The target was an AraC family transcriptional regulator from Streptomyces, possibly a single domain of it: MPWPWLEQWVISERLEAACRLLTSPQHAGLPVSAVAARCGFTSPSHFTRRFRATYGVTPREWRRHRTGEASRAVPEDRP

The starting binder was an antibody Fv, numbered sequentially along each chain: VH: EVKLVESGGGLVKPGGSLKLSCAASGFTISKYVMSWVRQTPEKRLEWVATISKPGGYTYSLDSVKGRFTFFRDNARNTLYLQMSSLRSEDTAMYFCSRRNYESDDIYWGQGTLVTVSS VL: DVLMTQTPLSLPVGLGDQASISCRSSQSLVDEQGDIALEWYLQKPGQSPKLLIYKGSNRFSGVPDRFSGSGSGTDFTLKISRVEAEDLGVYYCFQYITLPFTFGGGTKLEIK

Co-folded model of the target and the binder:
Amino acid sequence: MPWPWLEQWVISERLEAACRLLTSPQHAGLPVSAVAARCGFTSPSHFTRRFRATYGVTPREWRRHRTGEASRAVPEDRP
Amino acid sequence: EVKLVESGGGLVKPGGSLKLSCAASGFTISKYVMSWVRQTPEKRLEWVATISKPGGYTYSLDSVKGRFTFFRDNARNTLYLQMSSLRSEDTAMYFCSRRNYESDDIYWGQGTLVTVSS
Amino acid sequence: DVLMTQTPLSLPVGLGDQASISCRSSQSLVDEQGDIALEWYLQKPGQSPKLLIYKGSNRFSGVPDRFSGSGSGTDFTLKISRVEAEDLGVYYCFQYITLPFTFGGGTKLEIK
Repeated sequence: MPWPWLEQWVISERLEAACRLLTSPQHAGLPVSAVAARCGFTSPSHFTRRFRATYGVTPREWRRHRTGEASRAVPEDRP
Repeated sequence: EVKLVESGGGLVKPGGSLKLSCAASGFTISKYVMSWVRQTPEKRLEWVATISKPGGYTYSLDSVKGRFTFFRDNARNTLYLQMSSLRSEDTAMYFCSRRNYESDDIYWGQGTLVTVSS
Repeated sequence: DVLMTQTPLSLPVGLGDQASISCRSSQSLVDEQGDIALEWYLQKPGQSPKLLIYKGSNRFSGVPDRFSGSGSGTDFTLKISRVEAEDLGVYYCFQYITLPFTFGGGTKLEIK
């Protein structure tokens, strides 16, 4: 019996790894489809849908921007 | 029923600050990509920002970077927009929205009015 | 930035007429999946915008079949086959392929 929260956790871990790989200078030439495969996605289109649903932009747009917007956490304290 | 309710708008002088709230009900805010969109007095719609599911990634207009801060409070199921150094150009109705790219649904709040008057 | 050009800015029609609204983007809106990242919204006075069409041509739930979207990677059309009074308002196209995400300038549909 699959555990739905475990599957979601595995997918989220793969997507986080993809974020790091997409923005790594050492991997700037790596196609989005190759990033998907290295992060354990068998379908580039499934990867892109899940990535967009999580991060709000496509993997291609994520890489292209390479901004300080990739900073980590929402501040706990409010202004 | 899914609802988004914005609040915190008001009249402020240029250079002032406001904090907008977007209170969500009927869903868990941390499970969705959230956005802010504003509508100017000329009725132009402008996307302002998108906040990723993990809450650590925010994309915004260049014109608001350094002035607007976006964050979530998952315990209160509320999205916040802290505005500072407000300009007359920031005068608009501010909407928050929830988008699910997998199901293609989208929900908007009713908006909250921000007026920056010199 | 992706420029979204809507024409016409104002579209007077008679009830029961067909209406056609154009949206042109300065670059392709086809994403990595081959989907069109283009939406159409209607905003009635005093209301927030409401989704009509997603992915260029798909009607959102509850949208009447008199609304249809079509188009290619840069040229898009929203058609209303028989305009009804509740269709009046401002129509916006929206792209979400490239940051910053952008709306068209709007087309006001009004009774002549």

The site centred on target R52 through H65, where two helices flanked the G56–V57 loop. The heavy chain covered target T54, Y55 and W62, while the light chain met the charged target residues R52, R60 and E61. All structures and outcomes here were computed, not measured.

## Variant 1: CDR-H2 and CDR-L3

With heavy-chain P54S and light-chain Y96V and F101E, predicted binding was about as strong as in the starting design, which remained the running best. Heavy-chain S54 gave up the proline's packing against target T54 and Y55, and the pose shifted. Target R52 lost the light-chain Y96 ring but bonded to the valine's backbone, and its salt bridge passed from light-chain D31 to E101. These exchanges may have cancelled out.

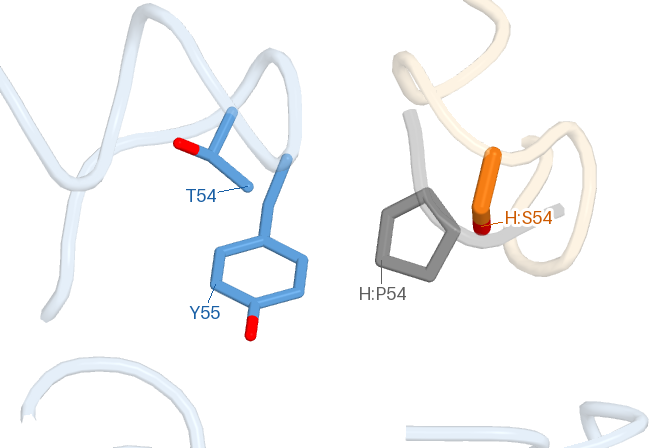
Heavy-chain P54S is shown near target T54 and Y55, with the old side chain gray, the new one orange and the target residues blue. The close-ups each come from a single predicted structure, whose polar contacts are dashed; the discussion ignores those that don't recur across predictions.

## Variant 2: Histidines in CDR-H2

The model indicated that heavy-chain Y57H and Y59H left the strength of the interface about the same, and neither was kept. The histidines preserved packing against target Y55, V57 and W62, suggesting that smaller aromatic rings could cover this patch. Heavy-chain H57 gained a hydrogen bond to target E16, while heavy-chain H59 lacked the tyrosine's bond to the target Y55 backbone.

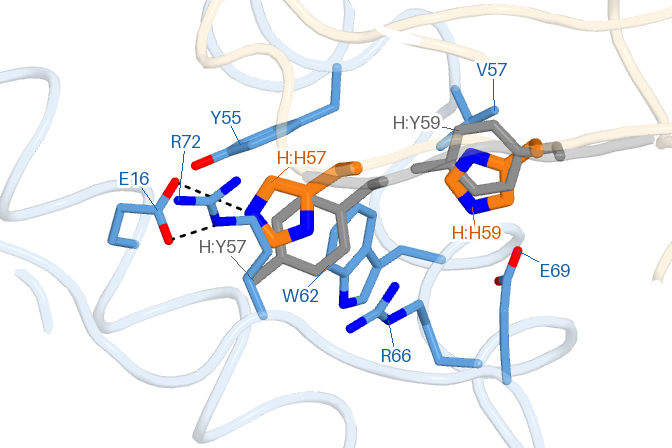
Heavy-chain Y57H and Y59H are shown with target E16, Y55, V57 and W62.

## Variant 3: CDR-H2 and CDR-L1

Introduced into the running best, heavy-chain G56F and Y57T with light-chain D31Q produced a loss in predicted binding. The threonine no longer covered target Y55 and W62, and the phenylalanine found no lasting partner. Neutral glutamine could not maintain the salt bridge to target R52, and the binder shifted. Lost packing, lost charge or both could have been responsible.

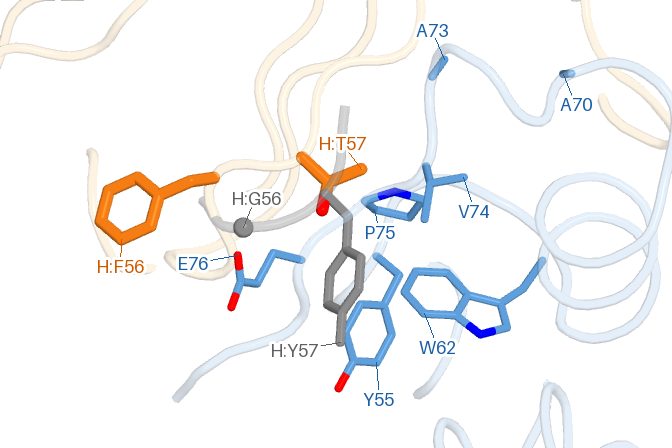
Heavy-chain Y57T and G56F are shown with target Y55, W62 and A70.

## Variant 4: CDR-H2 and CDR-H3

In the heavy-chain S52F, Y101P and E102S variant, modelled binding was far weaker than in the running best. No reliable pose emerged, so the new contacts were unknown. The original serine had rested against target Y55, the tyrosine against target R52, A53 and G56, and the glutamate had paired with target R50. Crowding the first position while removing a ring and a charge may have been too disruptive.

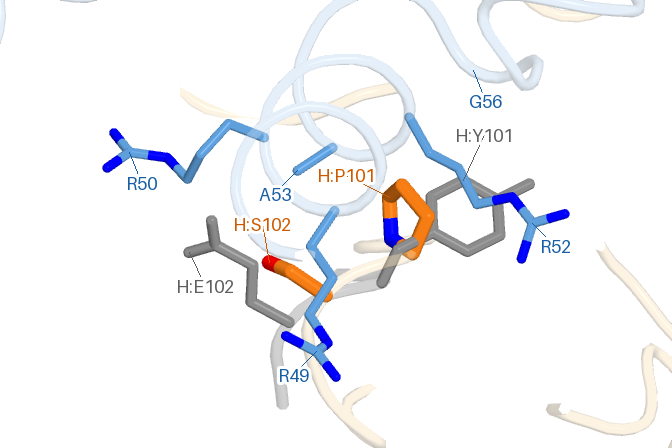
Heavy-chain Y101P and E102S are laid onto the earlier design's pose beside target R50, R52, A53 and G56.

## Variant 5: The CDR-L3 rings

According to the model, light-chain Y96F and F101L weakened the interface. The tyrosine had lain against target R52, whereas the original phenylalanine had only grazed target G56 and V57. The variant could not be placed with confidence, and the old contacts did not explain the cost of such conservative replacements.

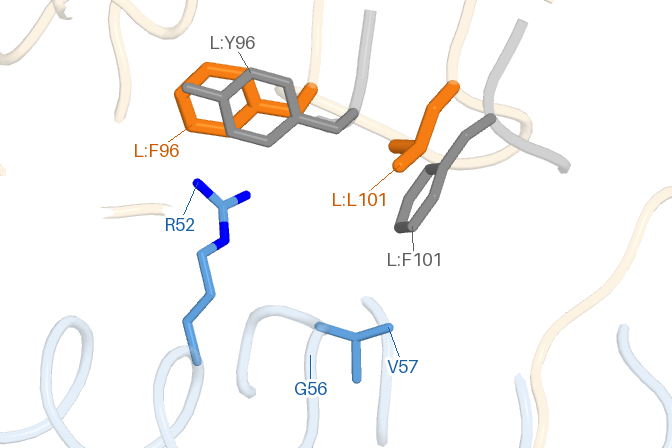
Light-chain Y96F and F101L are shown with target R52, G56 and V57.

## Variant 6: Light-chain aromatics

Light-chain D31Y and L99F produced a large loss in predicted binding and left the pose uncertain. The aspartate had paired with target R52, and the leucine had nestled among target V57, E61 and H65. Tyrosine removed a complementary charge, and a rigid phenyl ring may have fitted the leucine's space poorly, but the effects could not be separated.

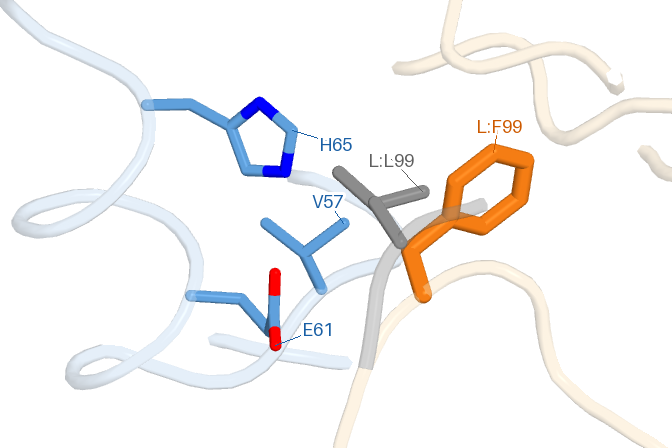
Light-chain L99F is shown with target V57, E61 and H65.

## Variant 7: Shorter heavy-chain side chains

In the heavy-chain K53A and E102D variant, binding was predicted to be stronger, and it became the running best. Alanine retained the lysine's packing and backbone-to-backbone hydrogen bond with target T54, so the long cationic side chain appeared dispensable. The shorter acid traded a salt bridge with target R50 for packing and a salt bridge with target R49. Light-chain Q33 also gained a hydrogen bond to target T48. Neither replacement was tested alone.

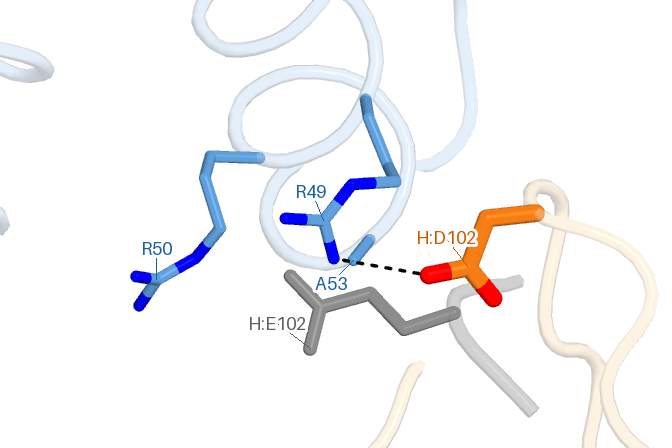
Heavy-chain E102D is shown with target R49, R50 and A53.

## Variant 8: Added hydroxyls

In the model, heavy-chain A53S with light-chain L99Y greatly weakened the interface. Serine preserved the contacts with target T54. The tyrosine still touched target V57 and H65, but in a shifted pose it lost the leucine's packing against target E61 and its backbone hydrogen bonds to target E61 and R64. Together with variant 6, this suggested that a ring fitted poorly here, although each variant carried another replacement.

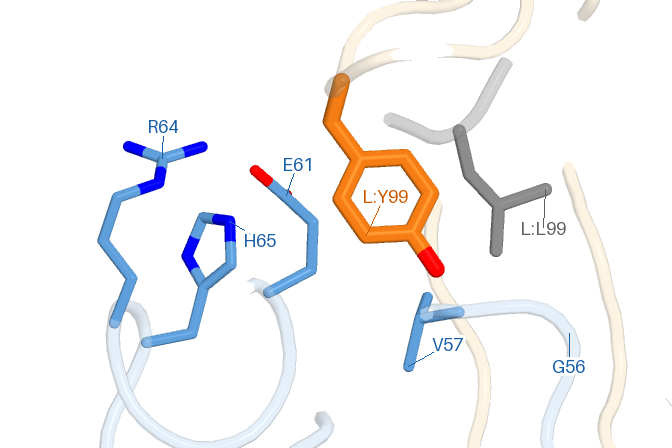
Light-chain L99Y is shown with target V57, E61, R64 and H65.

## Variant 9: Aromatic positions in both chains

Introduced together, heavy-chain Y57F and light-chain Y96F and F101E reduced computed binding. Heavy-chain F57 still covered target Y55 and W62 but lost contact with target R66, and the pose moved. Light-chain F96 stayed against target R52, adding a backbone hydrogen bond. Light-chain E101 only brushed that arginine, without the salt bridge of variant 1, so its charge may have gone uncompensated.

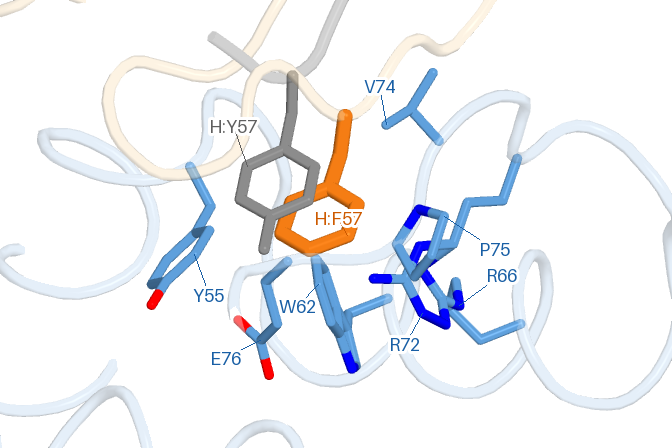
Heavy-chain Y57F is shown with target Y55, W62 and R66.

## Variant 10: CDR-L1 and CDR-L3

With light-chain Q33N and I97D, predicted binding was stronger than in the running best, and both were carried forward. The isoleucine had scarcely reached target R60, whereas aspartate formed a salt bridge with it, a plausible source of the gain. The shorter amide may also have contributed: it exchanged a hydrogen bond to target T48 for one to the target S45 backbone while staying packed against both residues.

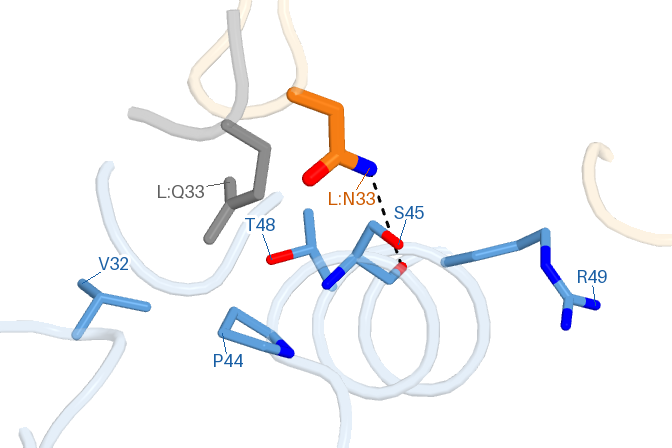
Light-chain Q33N is shown with target P44, S45 and T48.

## Variant 11: Light-chain tyrosines

The model indicated that light-chain V30Y and T98Y left the interface about as strong, so the running best stood. Both original residues had made only glancing contact. Light-chain Y98 now leaned on target R60, while light-chain Y30 found no stable partner. Heavy-chain Y101 gained packing, but heavy-chain V33, Y59 and D102 lost contacts, perhaps offsetting any benefit.

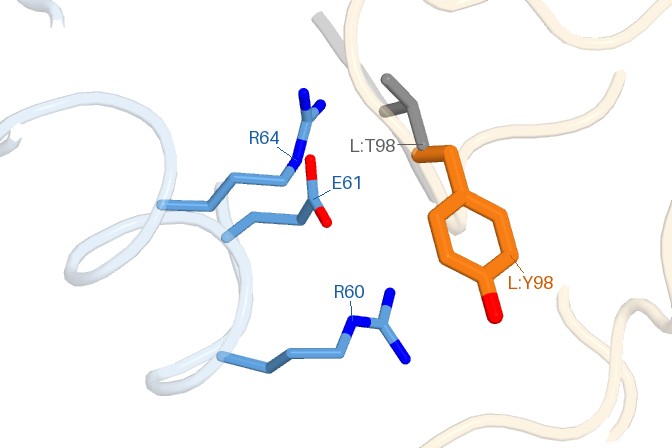
Light-chain T98Y is shown with target R60, E61 and R64.

## Variant 12: Smaller CDR-H2 residues

Heavy-chain A53G and Y57H produced essentially no net change in predicted binding and were not retained. Glycine lost the backbone hydrogen bond to target T54, while heavy-chain K65 gained a salt bridge with target E69, possibly in compensation. Histidine again covered target Y55 and W62, supporting the inference that it could stand in for this tyrosine.

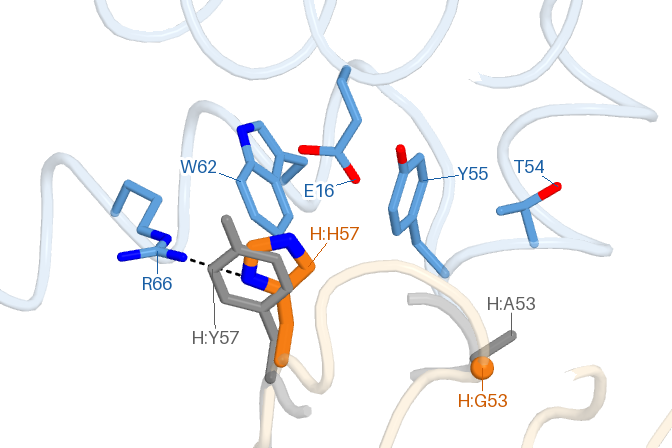
Heavy-chain Y57H and A53G are shown with target T54, Y55 and W62.

## Variant 13: CDR-H2, CDR-L1 and CDR-L2

In the variant combining heavy-chain G56N with light-chain A37S and F60A, modelled binding was stronger, and it became the running best. Where glycine had made no lasting contact, asparagine hydrogen-bonded to target E16, as neighbouring heavy-chain Y57 now did too. Serine turned a marginal contact with target R52 into a hydrogen bond. Small polar groups thus appeared to suit these charged partners. Light-chain position 60 had no persistent contact before or after, and its contribution was unknown.

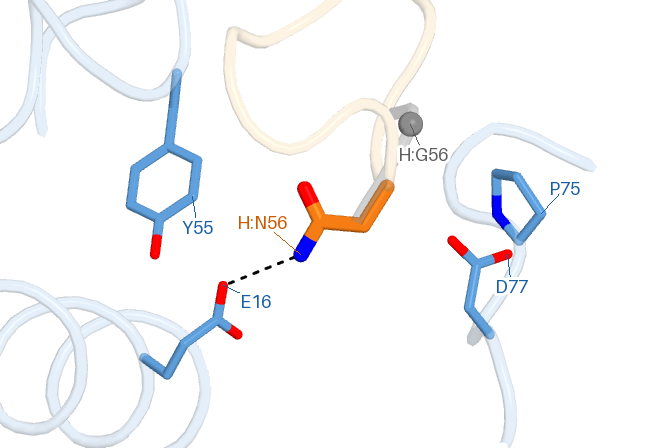
Heavy-chain G56N is shown with target E16 and Y55.

## Variant 14: Proline and valine

By the model's account, heavy-chain Y57P and light-chain S37V weakened the interface. Proline kept contact with target W62 but lost the packing against target Y55 and the hydrogen bond to target E16. Heavy-chain N56 also let go of that glutamate. Valine, lacking a hydroxyl, could not reproduce serine's bond to target R52. The polar contacts gained in variant 13 were thus undone, which probably contributed.

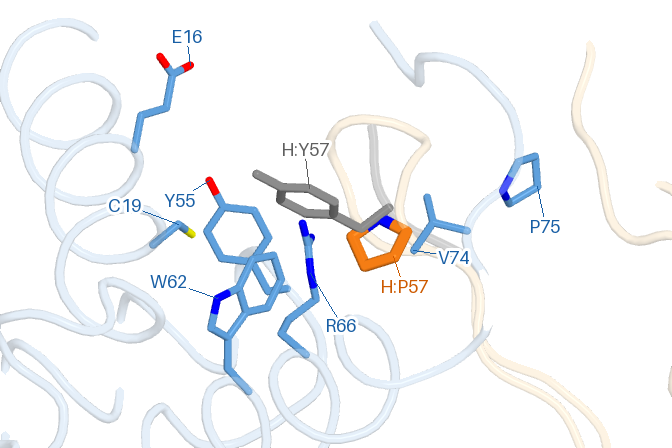
Heavy-chain Y57P is shown with target E16, Y55 and W62.

## Variant 15: CDR-H2 and a CDR-L1 acid

Introduced into the running best, heavy-chain T58A and Y59H with light-chain E32Q lowered predicted binding. Histidine stayed against target V57 and W62 but lost target H65 and the bond to the target Y55 backbone. The other replaced residues had made little or no contact. The pose shifted, and light-chain D31 parted from target R52. Because heavy-chain Y59H had been tolerated in variant 2, its companions or the changed background probably mattered.

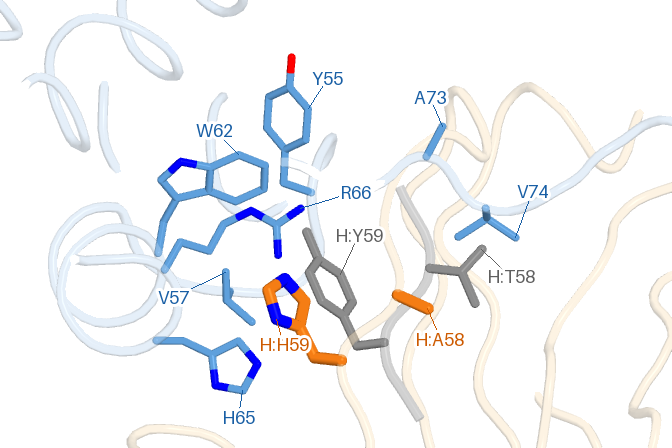
Heavy-chain Y59H and T58A are shown with target Y55, V57, W62 and H65.

## Variant 16: Polar residues for tyrosines

With heavy-chain Y59R and Y101Q and light-chain Y96N, computed binding was far weaker than in the running best. Arginine abandoned the contacts with target Y55, V57 and W62. Glutamine merely skimmed target R52 and G56, and asparagine kept only its backbone bond to target R52. The binder moved, also losing its bonds to target E16 and the light-chain D31 salt bridge. Collectively, the rings appeared to have held it in position.

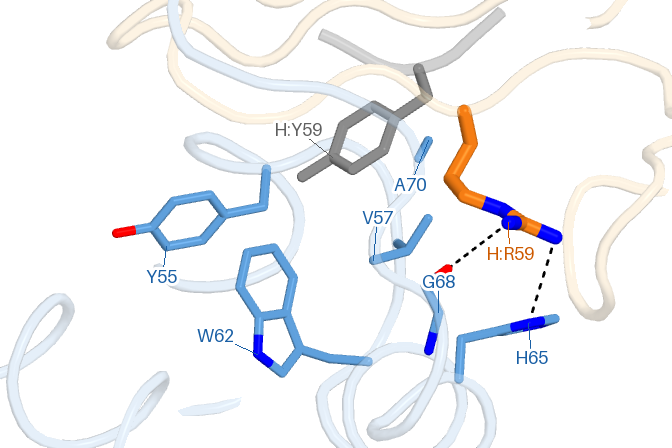
Heavy-chain Y59R is shown with target Y55, V57, W62 and H65.

## Variant 17: Nonpolar residues in CDR-H2

The model indicated that heavy-chain N56F and Y57L weakened the interface. Leucine preserved packing against target Y55 and W62, but phenylalanine again found no firm contact. Neither side chain could hydrogen-bond to target E16 as its predecessor had, suggesting that hydrophobic bulk was a poor substitute at this polar edge.

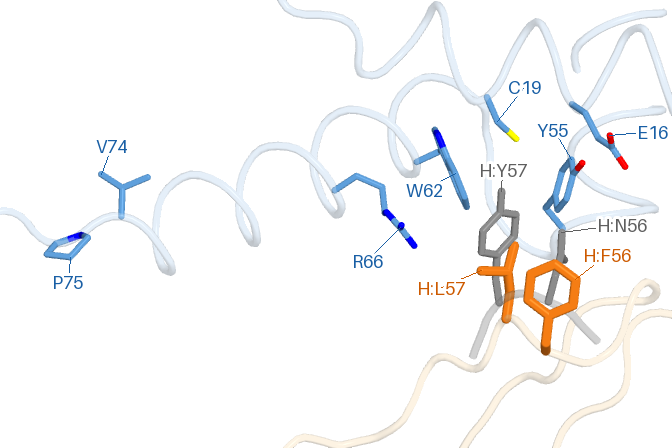
Heavy-chain Y57L and N56F are shown with target E16, Y55 and W62.

## The resulting design

Variant 13 was the best overall, with far better predicted binding than the start. It carried heavy-chain K53A, G56N and E102D and light-chain Q33N, A37S, F60A and I97D.

Its sequence was: VH: EVKLVESGGGLVKPGGSLKLSCAASGFTISKYVMSWVRQTPEKRLEWVATISAPGNYTYSLDSVKGRFTFFRDNARNTLYLQMSSLRSEDTAMYFCSRRNYDSDDIYWGQGTLVTVSS VL: DVLMTQTPLSLPVGLGDQASISCRSSQSLVDENGDISLEWYLQKPGQSPKLLIYKGSNRASGVPDRFSGSGSGTDFTLKISRVEAEDLGVYYCFQYDTLPFTFGGGTKLEIK

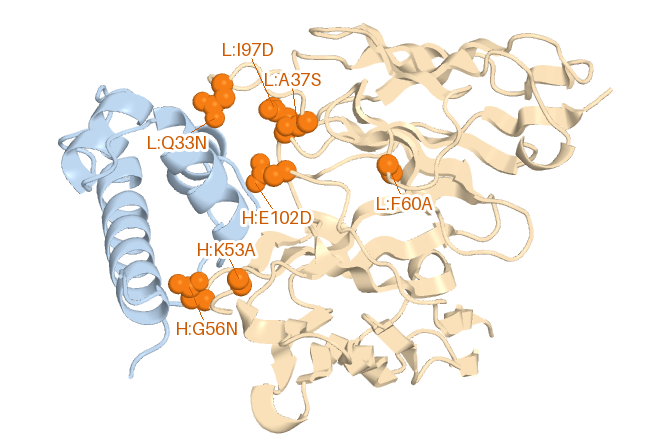
The whole final complex is shown with the target pale blue, the binder pale orange and the side chains that differ from the start as orange spheres.

## What the predictions favored

The predictions favored aromatic cover for target Y55, V57 and W62, supplied by heavy-chain Y57 and Y59, rings that could also hydrogen-bond. Histidine at best matched them. Heavy-chain Y101 and light-chain Y96 lay against target R52, and aliphatic light-chain L99 fitted among target V57, E61 and H65. Alanine sufficed at heavy-chain position 53, whose backbone held target T54.

Around this core, they favored short acids facing the target's arginines: light-chain D31 at R52, light-chain D97 at R60 and heavy-chain D102 at R49, although the last retained only packing in the final complex. Small polar side chains completed the interface, with heavy-chain N56 at target E16, light-chain N33 at target S45 and light-chain S37 at target R52.

Because replacements always came in groups, these preferences remained inferences. With that limit, the predictions argued against a ring at light-chain position 99 or heavy-chain position 56, neutralizing light-chain D31, a nonpolar side chain at heavy-chain position 57, and removing several interface tyrosines at once.